# Reading a nanobody interface on polynucleotide kinase

The surface this nanobody covered lay at the end of a helix in a polynucleotide kinase from Pseudomonadota. It took in the helix's last turns, the loop that followed, and a neighbouring loop rich in glycine and leucine. All structures and binding outcomes here came from computer predictions, with nothing measured at the bench.

Target sequence: MNKMTKWIGVDLDGTLAQVSHGNFGMIGRPVEAMMNRVKAWLNEGDYEVRIFTARAADPNQIGKVKDWLSRNGLAGLEVTHLKDRDMIELWDDKAVRVERNTGKVCEGCGNAERDQPGFSHRKRTLSDIPQHTDC

Starting nanobody: QVQLVESGGGSVQAGGSLRLSCAASGYTPGIARVAWFRQAPGKGDERVAVILIQLGSTNYADSVKGRFTISQDNAKNTVYLQMNSLKPEDTALYYCASDNTFGALSRLDNWGQGTQVTVSS

Computed backbone of the complex, before any changes:
């Protein structure tokens, strides 16, 4: 409805909430560094922050996301699985950044261990070549 | 609906202190964020301080850091702005605003009418 506000999209599982092998299906504890970023953005108030998560596509999951947000002091954030033209940034452990107009892949999104779950540039090629930087 | 009423403004000499109050009434459990703004004559609005009600996190304009402190008393549904070491350039109409949904601060839902602060040299 209102599309005038620019917003920062923040993924939930693996970005704002921890993912562990022991908690499949549940939303994990907040990731401290991402919580600090979200708090700073909300205090600055220049942009809206939305939780951008696949869980928003399921009516049975979106309530769980909103409950999790409420328990963590973030009640009232919009939860969506839809991207629009007003999203100015996406924070997501599975994203690959592509440099604007070039097709070049970001190599410096913060170098992480190759065994981090969720994302590796080289895992996208079916693991036939060693990797990588983790964003 | 939420109503916000500011108080505590007045005149003070440079170097002095004032404490502003932003009292909320109506449906206050839904308030997520409160911000203080100021408008000096002939200038646009300046965001002064912001507090996230549940988290307690705060942010300040650079021009007031170290001198102003935003705080809350949830039992009284009131947010305060303690203003120390006041300067003539702090002279402005101060007003508070709130929202329930963490939208952009330029589009807050509830605004007070303001309280005047005048700092004389």
């Amino acid at each position: 409805m209102n599309k005038m506000t620019k917003w920062i999209g923040v993924d939930l599982d693996g970005t704002l909430a921890q993912v562990s092998h022991g908690n499949f299906g549940m939303i994990g504890r907040p990731v401290e560094a991402m919580m600090n970023r979200v708090k700073a953005w909300l205090n600055e108030g220049d942009y809206e922050v939305r939780i951008f998560t696949a869980r928003a596509a399921d009516p049975n999951q979106i309530g769980k996301v909103k409950d999790w947000l409420s328990r963590n002091g973030l009640a009232g954030l919009e939860v969506t699985h839809l991207k629009d033209r007003d999203m100015i940034e996406l924070w997501d452990d599975k994203a690959v950044r592509v440099e604007r107009n070039t097709g070049k892949v970001c190599e410096g999104c913060g170098n992480a261990e190759r065994d981090q779950p969720g994302f590796s540039h080289r895992k996208r090629t079916l693991s036939d070549i060693p990797q990588h930087t983790d964003c | 609906q939420v109503q916000l009423v500011e108080s505590g403004g007045g005149s003070v000499q440079a170097g002095g202190s004032l404490r502003l109050s932003c009292a909320a009434s109506g449906y206050t459990p839904g308030i997520a964020r409160v911000a203080w703004f100021r408008q000096a004559p002939g200038k646009g609005d300046e965001r002064v301080a912001v507090i996230l009600i549940q988290l307690g996190s705060t942010n300040y304009a650079d021009s007031v850091k170290g001198r102003f402190t935003i705080s809350q008393d949830n039992a009284k549904n009131t947010v305060y702005l303690q203003m120390n070491s006041l300067k003539p350039e702090d002279t402005a109409l101060y007003y508070c605003a709130s929202d329930n949904t963490f939208g952009a601060l330029s589009r807050l839902d509830n605004w007070g009418q303001g309280t005047q602060v005048t700092v004389s040299s």

Residues are numbered sequentially along each chain, without an antibody numbering scheme. In the starting model, the binder's CDR2 lay against the target's K39, L42, N43 and G73. The binder's R33 in CDR1 and R47 in the framework hydrogen-bonded to the target backbone, while CDR3 reached the target's L42, G45, L74 and L77. Each mutant was made from the running best, initially the starting nanobody, and compared with it.

## The CDR3 rim and the end of the target helix

The binder bearing T to S at position 101 was predicted to engage the target about as tightly as the running best did. This CDR3 threonine only grazed the target's G76, and serine grazed G76 and L77. The lost methyl group apparently had little to do, and the substitution was not kept.

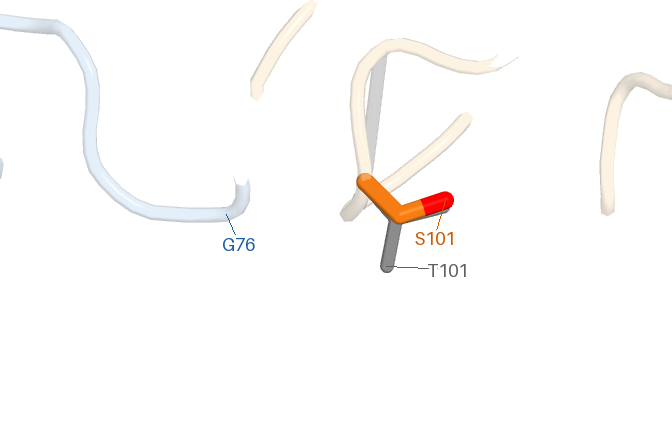
T to S at position 101 beside the target's G76, with the old side chain in gray, the new one in orange and the target in blue. In every panel, a dashed line is a polar contact in that particular model; some don't hold up in repeat predictions, and the text doesn't count them.

Introducing V to N at position 50 together with Q to N at position 54 lowered predicted binding. In CDR2, V50 had hydrogen-bonded through its backbone to the target's N43, and Q54 had rested against the target's G73. The mutant could not be placed reliably and was set aside. A more polar residue at 50 or a shorter reach at 54 might have been responsible, but the two were not separated.

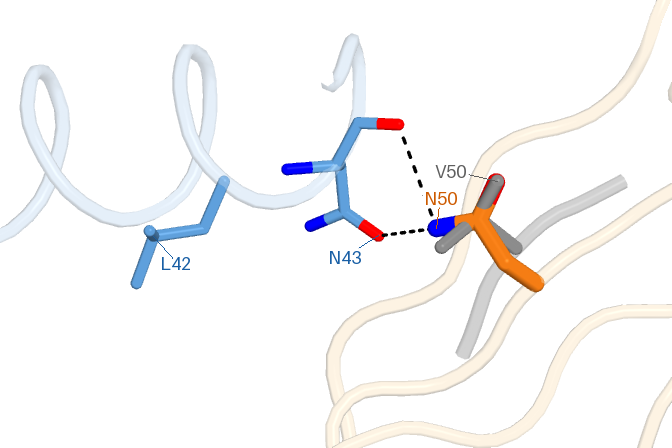
V to N at position 50, with the target's L42 and N43.

In the model, R to F at position 33 appeared to leave the binder far worse at binding the target. The arginine had donated a hydrogen bond to the backbone of the target's L42. Carbonyls at the end of a helix lack their usual partners and suit such a donor, which a phenyl ring cannot provide. No dependable pose emerged, and arginine stayed.

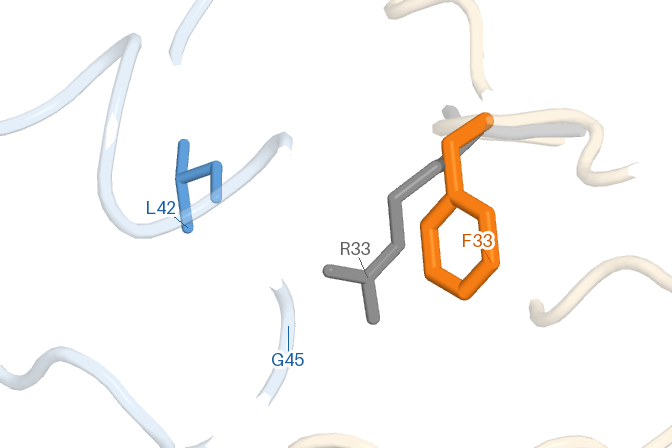
R to F at position 33, laid onto the earlier design's pose, with the target's L42 and G45.

The mutant combining S to L at position 57 and N to E at position 59 was dropped, with much weaker predicted binding. The binder's S57 had touched the target's K39 and hydrogen-bonded to N43 through both backbone and side chain, while the binder's N59 also leaned on N43. Leucine removed a hydroxyl, and glutamate brought negative charge near the target's E44. Either could have hurt, and the mutant's pose was too uncertain to tell.

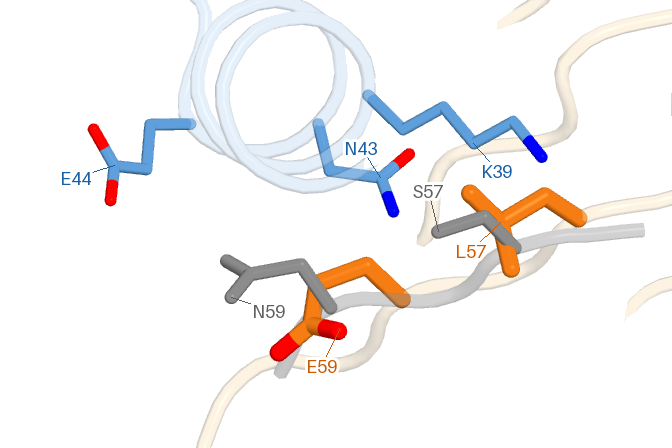
S to L at position 57 and N to E at position 59, with the target's K39, N43 and E44.

## Around the target's glycine and leucine loop

The binder bearing T to N at position 101 and S to N at position 106 was predicted to engage the target more tightly than the running best did. The contacts did not explain why: residue 101 still only brushed the target's G76, and residue 106 made no lasting contact in either form. An effect on the shape of CDR3 was possible, though neither substitution could be credited alone. Both were carried forward in the new running best.

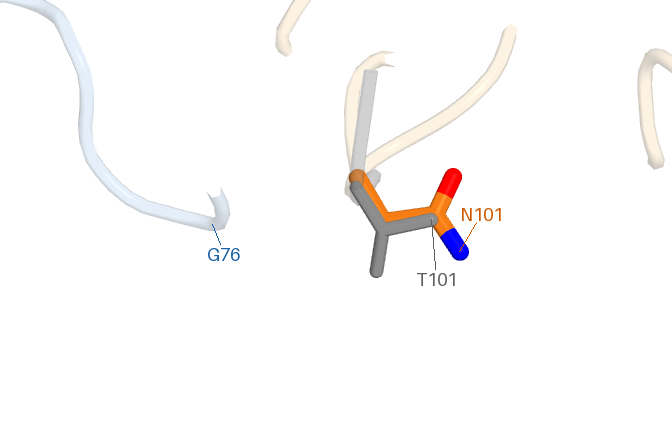
T to N at position 101, with the target's G76.

Introducing F to L at position 102 lowered computed binding. The binder's F102 sat against a hydrophobic patch formed by the target's L42, L74 and L77, and leucine reached the same residues. The broader aromatic ring probably covered the patch more fully, so it was retained. Touching the same partners did not guarantee an equally good fit.

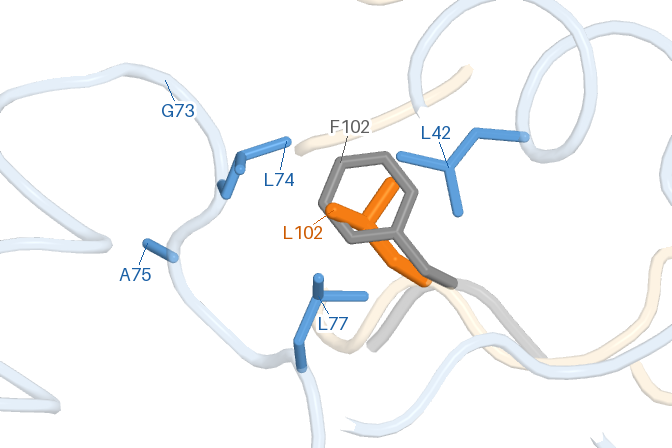
F to L at position 102, with the target's L42, G73, L74, A75 and L77.

In the model, W in place of L at position 55 appeared to leave the binder worse at binding the target. Tryptophan kept this CDR2 leucine's contacts with the target's K39 and G73, reached N72 and hydrogen-bonded to the G73 backbone. Elsewhere, the binder's N101 settled against G76, while its S57 lost its packing on K39. The bulky ring may have shifted the fit unfavourably, but the contacts offered no clear cause. Leucine stayed.

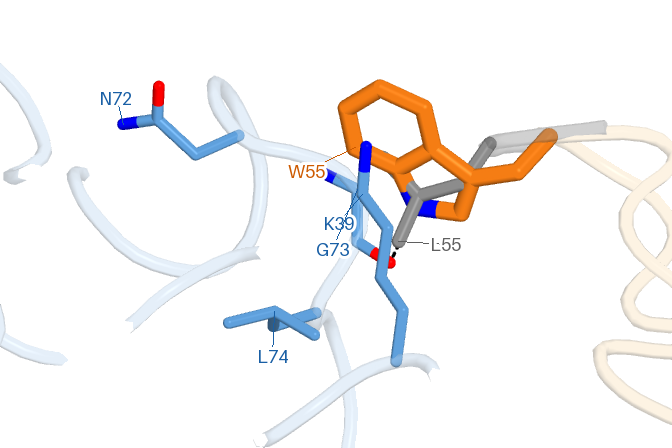
L to W at position 55, with the target's K39, N72, G73 and L74.

## The helix face and its flanks

The mutant with L to E at position 52 was dropped because its predicted binding was far worse. This CDR2 leucine had nestled against the target's K39, L42 and N43. Although a nearby lysine might seem to invite glutamate, burying a carboxylate against L42 would cost both hydration and hydrophobic packing. That was a likely reason, though the mutant had no reliable pose to inspect.

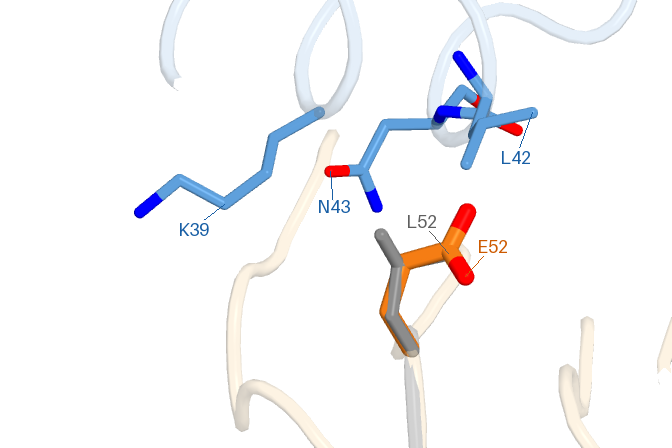
L to E at position 52, laid onto the earlier design's pose, with the target's K39, L42 and N43.

The binder bearing I to V at position 51 and N to V at position 100 was expected to engage the target about as tightly as the running best did. Before and after, residue 51 only skimmed the target's N43, and residue 100 skimmed A75 and G76. Neither side chain seemed to contribute much at the interface, and the pair was not adopted.

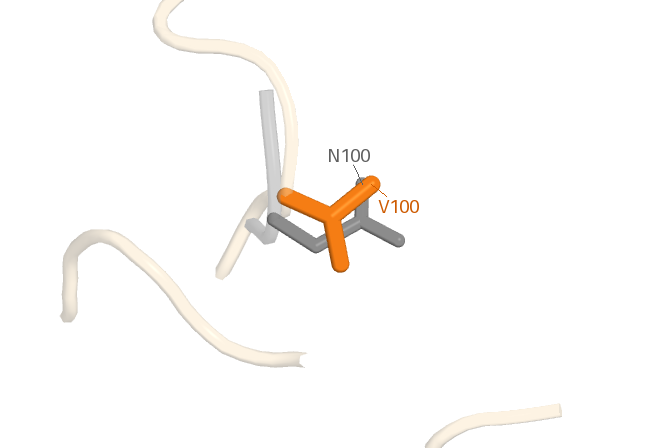
N to V at position 100, with no target residue close enough to be drawn.

Introducing L to H at position 105 sharply lowered predicted binding. This CDR3 leucine had lain against the target's G45, and their backbones had shared a hydrogen bond. Glycine leaves the main chain exposed to close packing, which a flat, polar imidazole may have matched poorly. The mutant could not be docked with confidence, and leucine was kept.

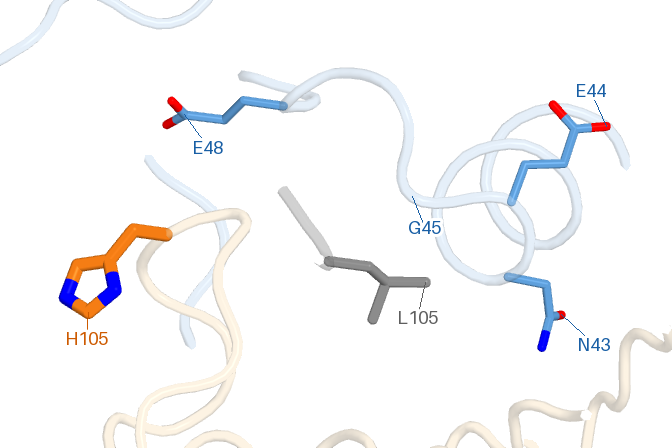
L to H at position 105, laid onto the earlier design's pose, with the target's N43, E44, G45 and E48.

In the model, N to S at position 100 appeared to leave the binder no better or worse at binding the target. Serine, like asparagine, made only glancing contact with the target's A75 and G76. The binder's S57 lost its packing on K39 without evident cost, suggesting that this contact was dispensable. The running best was unchanged.

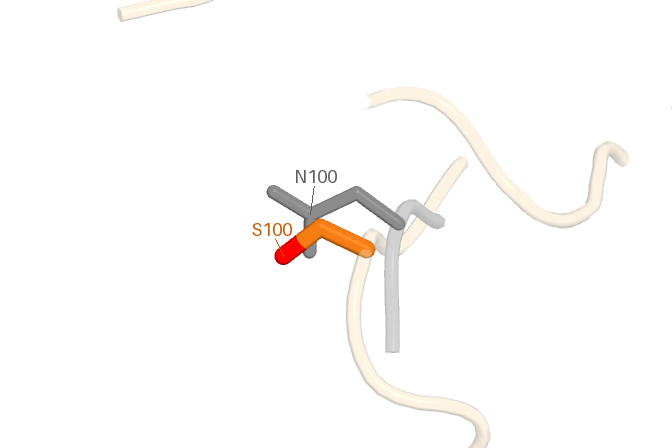
N to S at position 100, with no target residue near enough to be shown.

## Side chains across the three CDRs

The mutant with G to K at position 103 was a keeper, predicted to bind the target better. This CDR3 glycine had made no steady contact, whereas lysine lay along the target's E48 and formed salt bridges with E48 and E78. The binder's R107 also gained a hydrogen bond to the backbone of the target's K3, while S57 came away from K39. A long, positive side chain probably helped by reaching previously unused acidic residues. This became the running best.

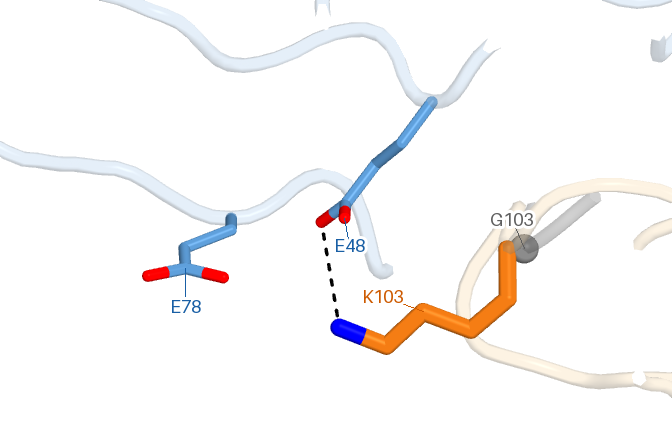
G to K at position 103, with the target's E48 and E78.

The binder bearing S to G at position 57 was predicted to engage the target less tightly than the running best did. Glycine lost both of serine's hydrogen bonds to the target's N43 and only brushed K39 and N43. New backbone hydrogen bonds appeared from the binder's L55 to K39 and from its T58 and N59 to N43. However, the binder's V50 lost its bond to N43, Q54 lost one to the target's S70 backbone, and R47 stopped packing against E44. Serine seemed to hold CDR2 in a more favourable arrangement, and it stayed.

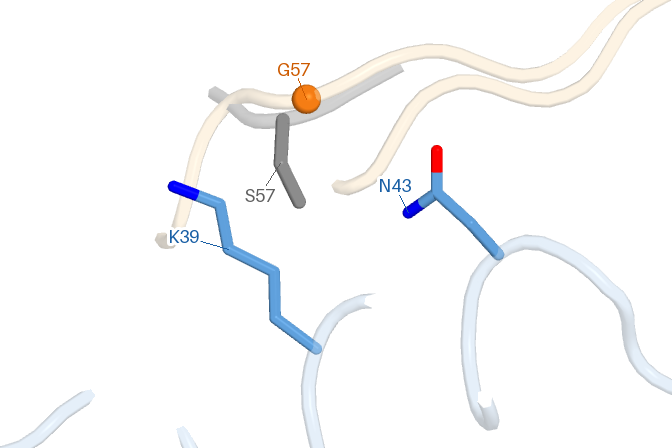
S to G at position 57, with the target's K39 and N43.

Introducing R to I at position 33 greatly lowered computed binding. Isoleucine could not hydrogen-bond to the target's L42 backbone and scarcely reached that residue. The binder's R47 also lost its packing on E44, and K103 lost both its packing and its salt bridge with E48. Together with the phenylalanine result, this suggested that arginine's long, polar side chain helped position the wider interface. It was retained.

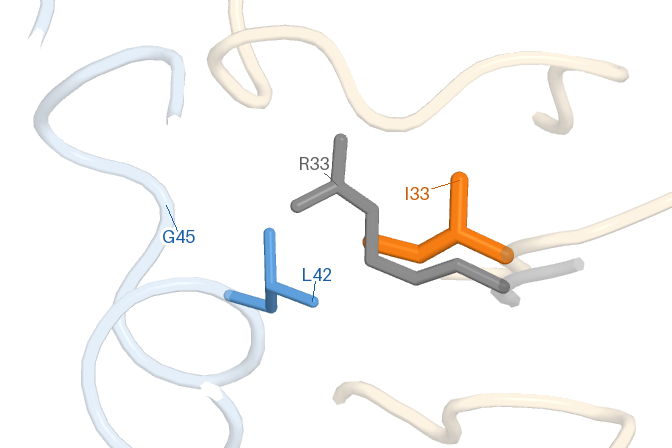
R to I at position 33, with the target's L42 and G45.

In the model, T to I at position 58 with N to S at position 100 appeared to leave binding about where it was. Residue 58 remained at the fringe of the target's N43, and residue 100 at the fringe of A75 and G76. The binder's S57 regained its packing on K39 without evident benefit. Neither substitution was carried forward.

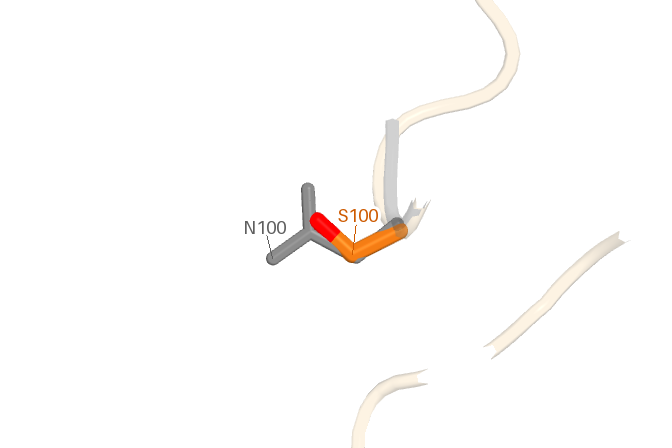
N to S at position 100 in the double mutant, with no target residue within drawing range.

## The interface as a whole

The best design carried T to N at position 101, G to K at position 103 and S to N at position 106. It was predicted to bind far better than the starting nanobody, although its modelled interface was only moderately confident.

Final nanobody: QVQLVESGGGSVQAGGSLRLSCAASGYTPGIARVAWFRQAPGKGDERVAVILIQLGSTNYADSVKGRFTISQDNAKNTVYLQMNSLKPEDTALYYCASDNNFKALNRLDNWGQGTQVTVSS

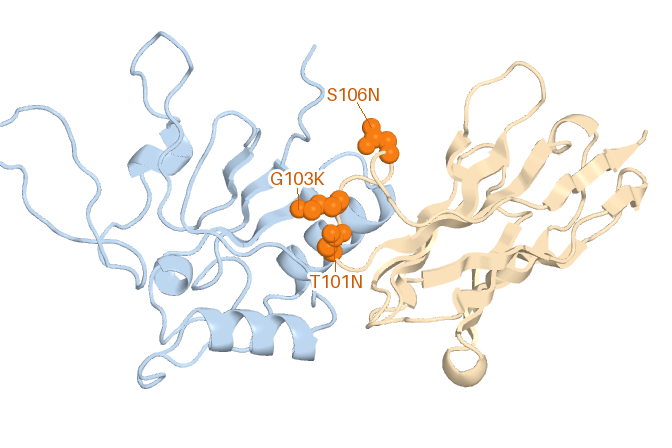
The final complex, with the target in pale blue, the binder in pale orange and the side chains that differ from the start as orange spheres.

The predictions favoured a binder that combined polar contacts at the end of the target helix with close hydrophobic packing. They preferred arginine at 33 for the target's L42 backbone and serine at 57 for N43. Leucine suited position 52 on the helix face, 55 beside K39 and G73, and 105 against G45, while phenylalanine at 102 suited the patch of L42, L74 and L77. Lysine at 103 extended the interface to the target's E48 and E78. The asparagines at 101 and 106 were favoured as a pair, for reasons that remained unclear.

The predictions argued against hydrophobic replacements at 33, negative charge at 52, tryptophan at 55, glycine at 57, a smaller leucine at 102 and histidine at 105. The paired changes at 50 and 54, and at 57 and 59, were also disfavoured. Positions 51, 58 and 100 tolerated the substitutions tried but offered no predicted gain.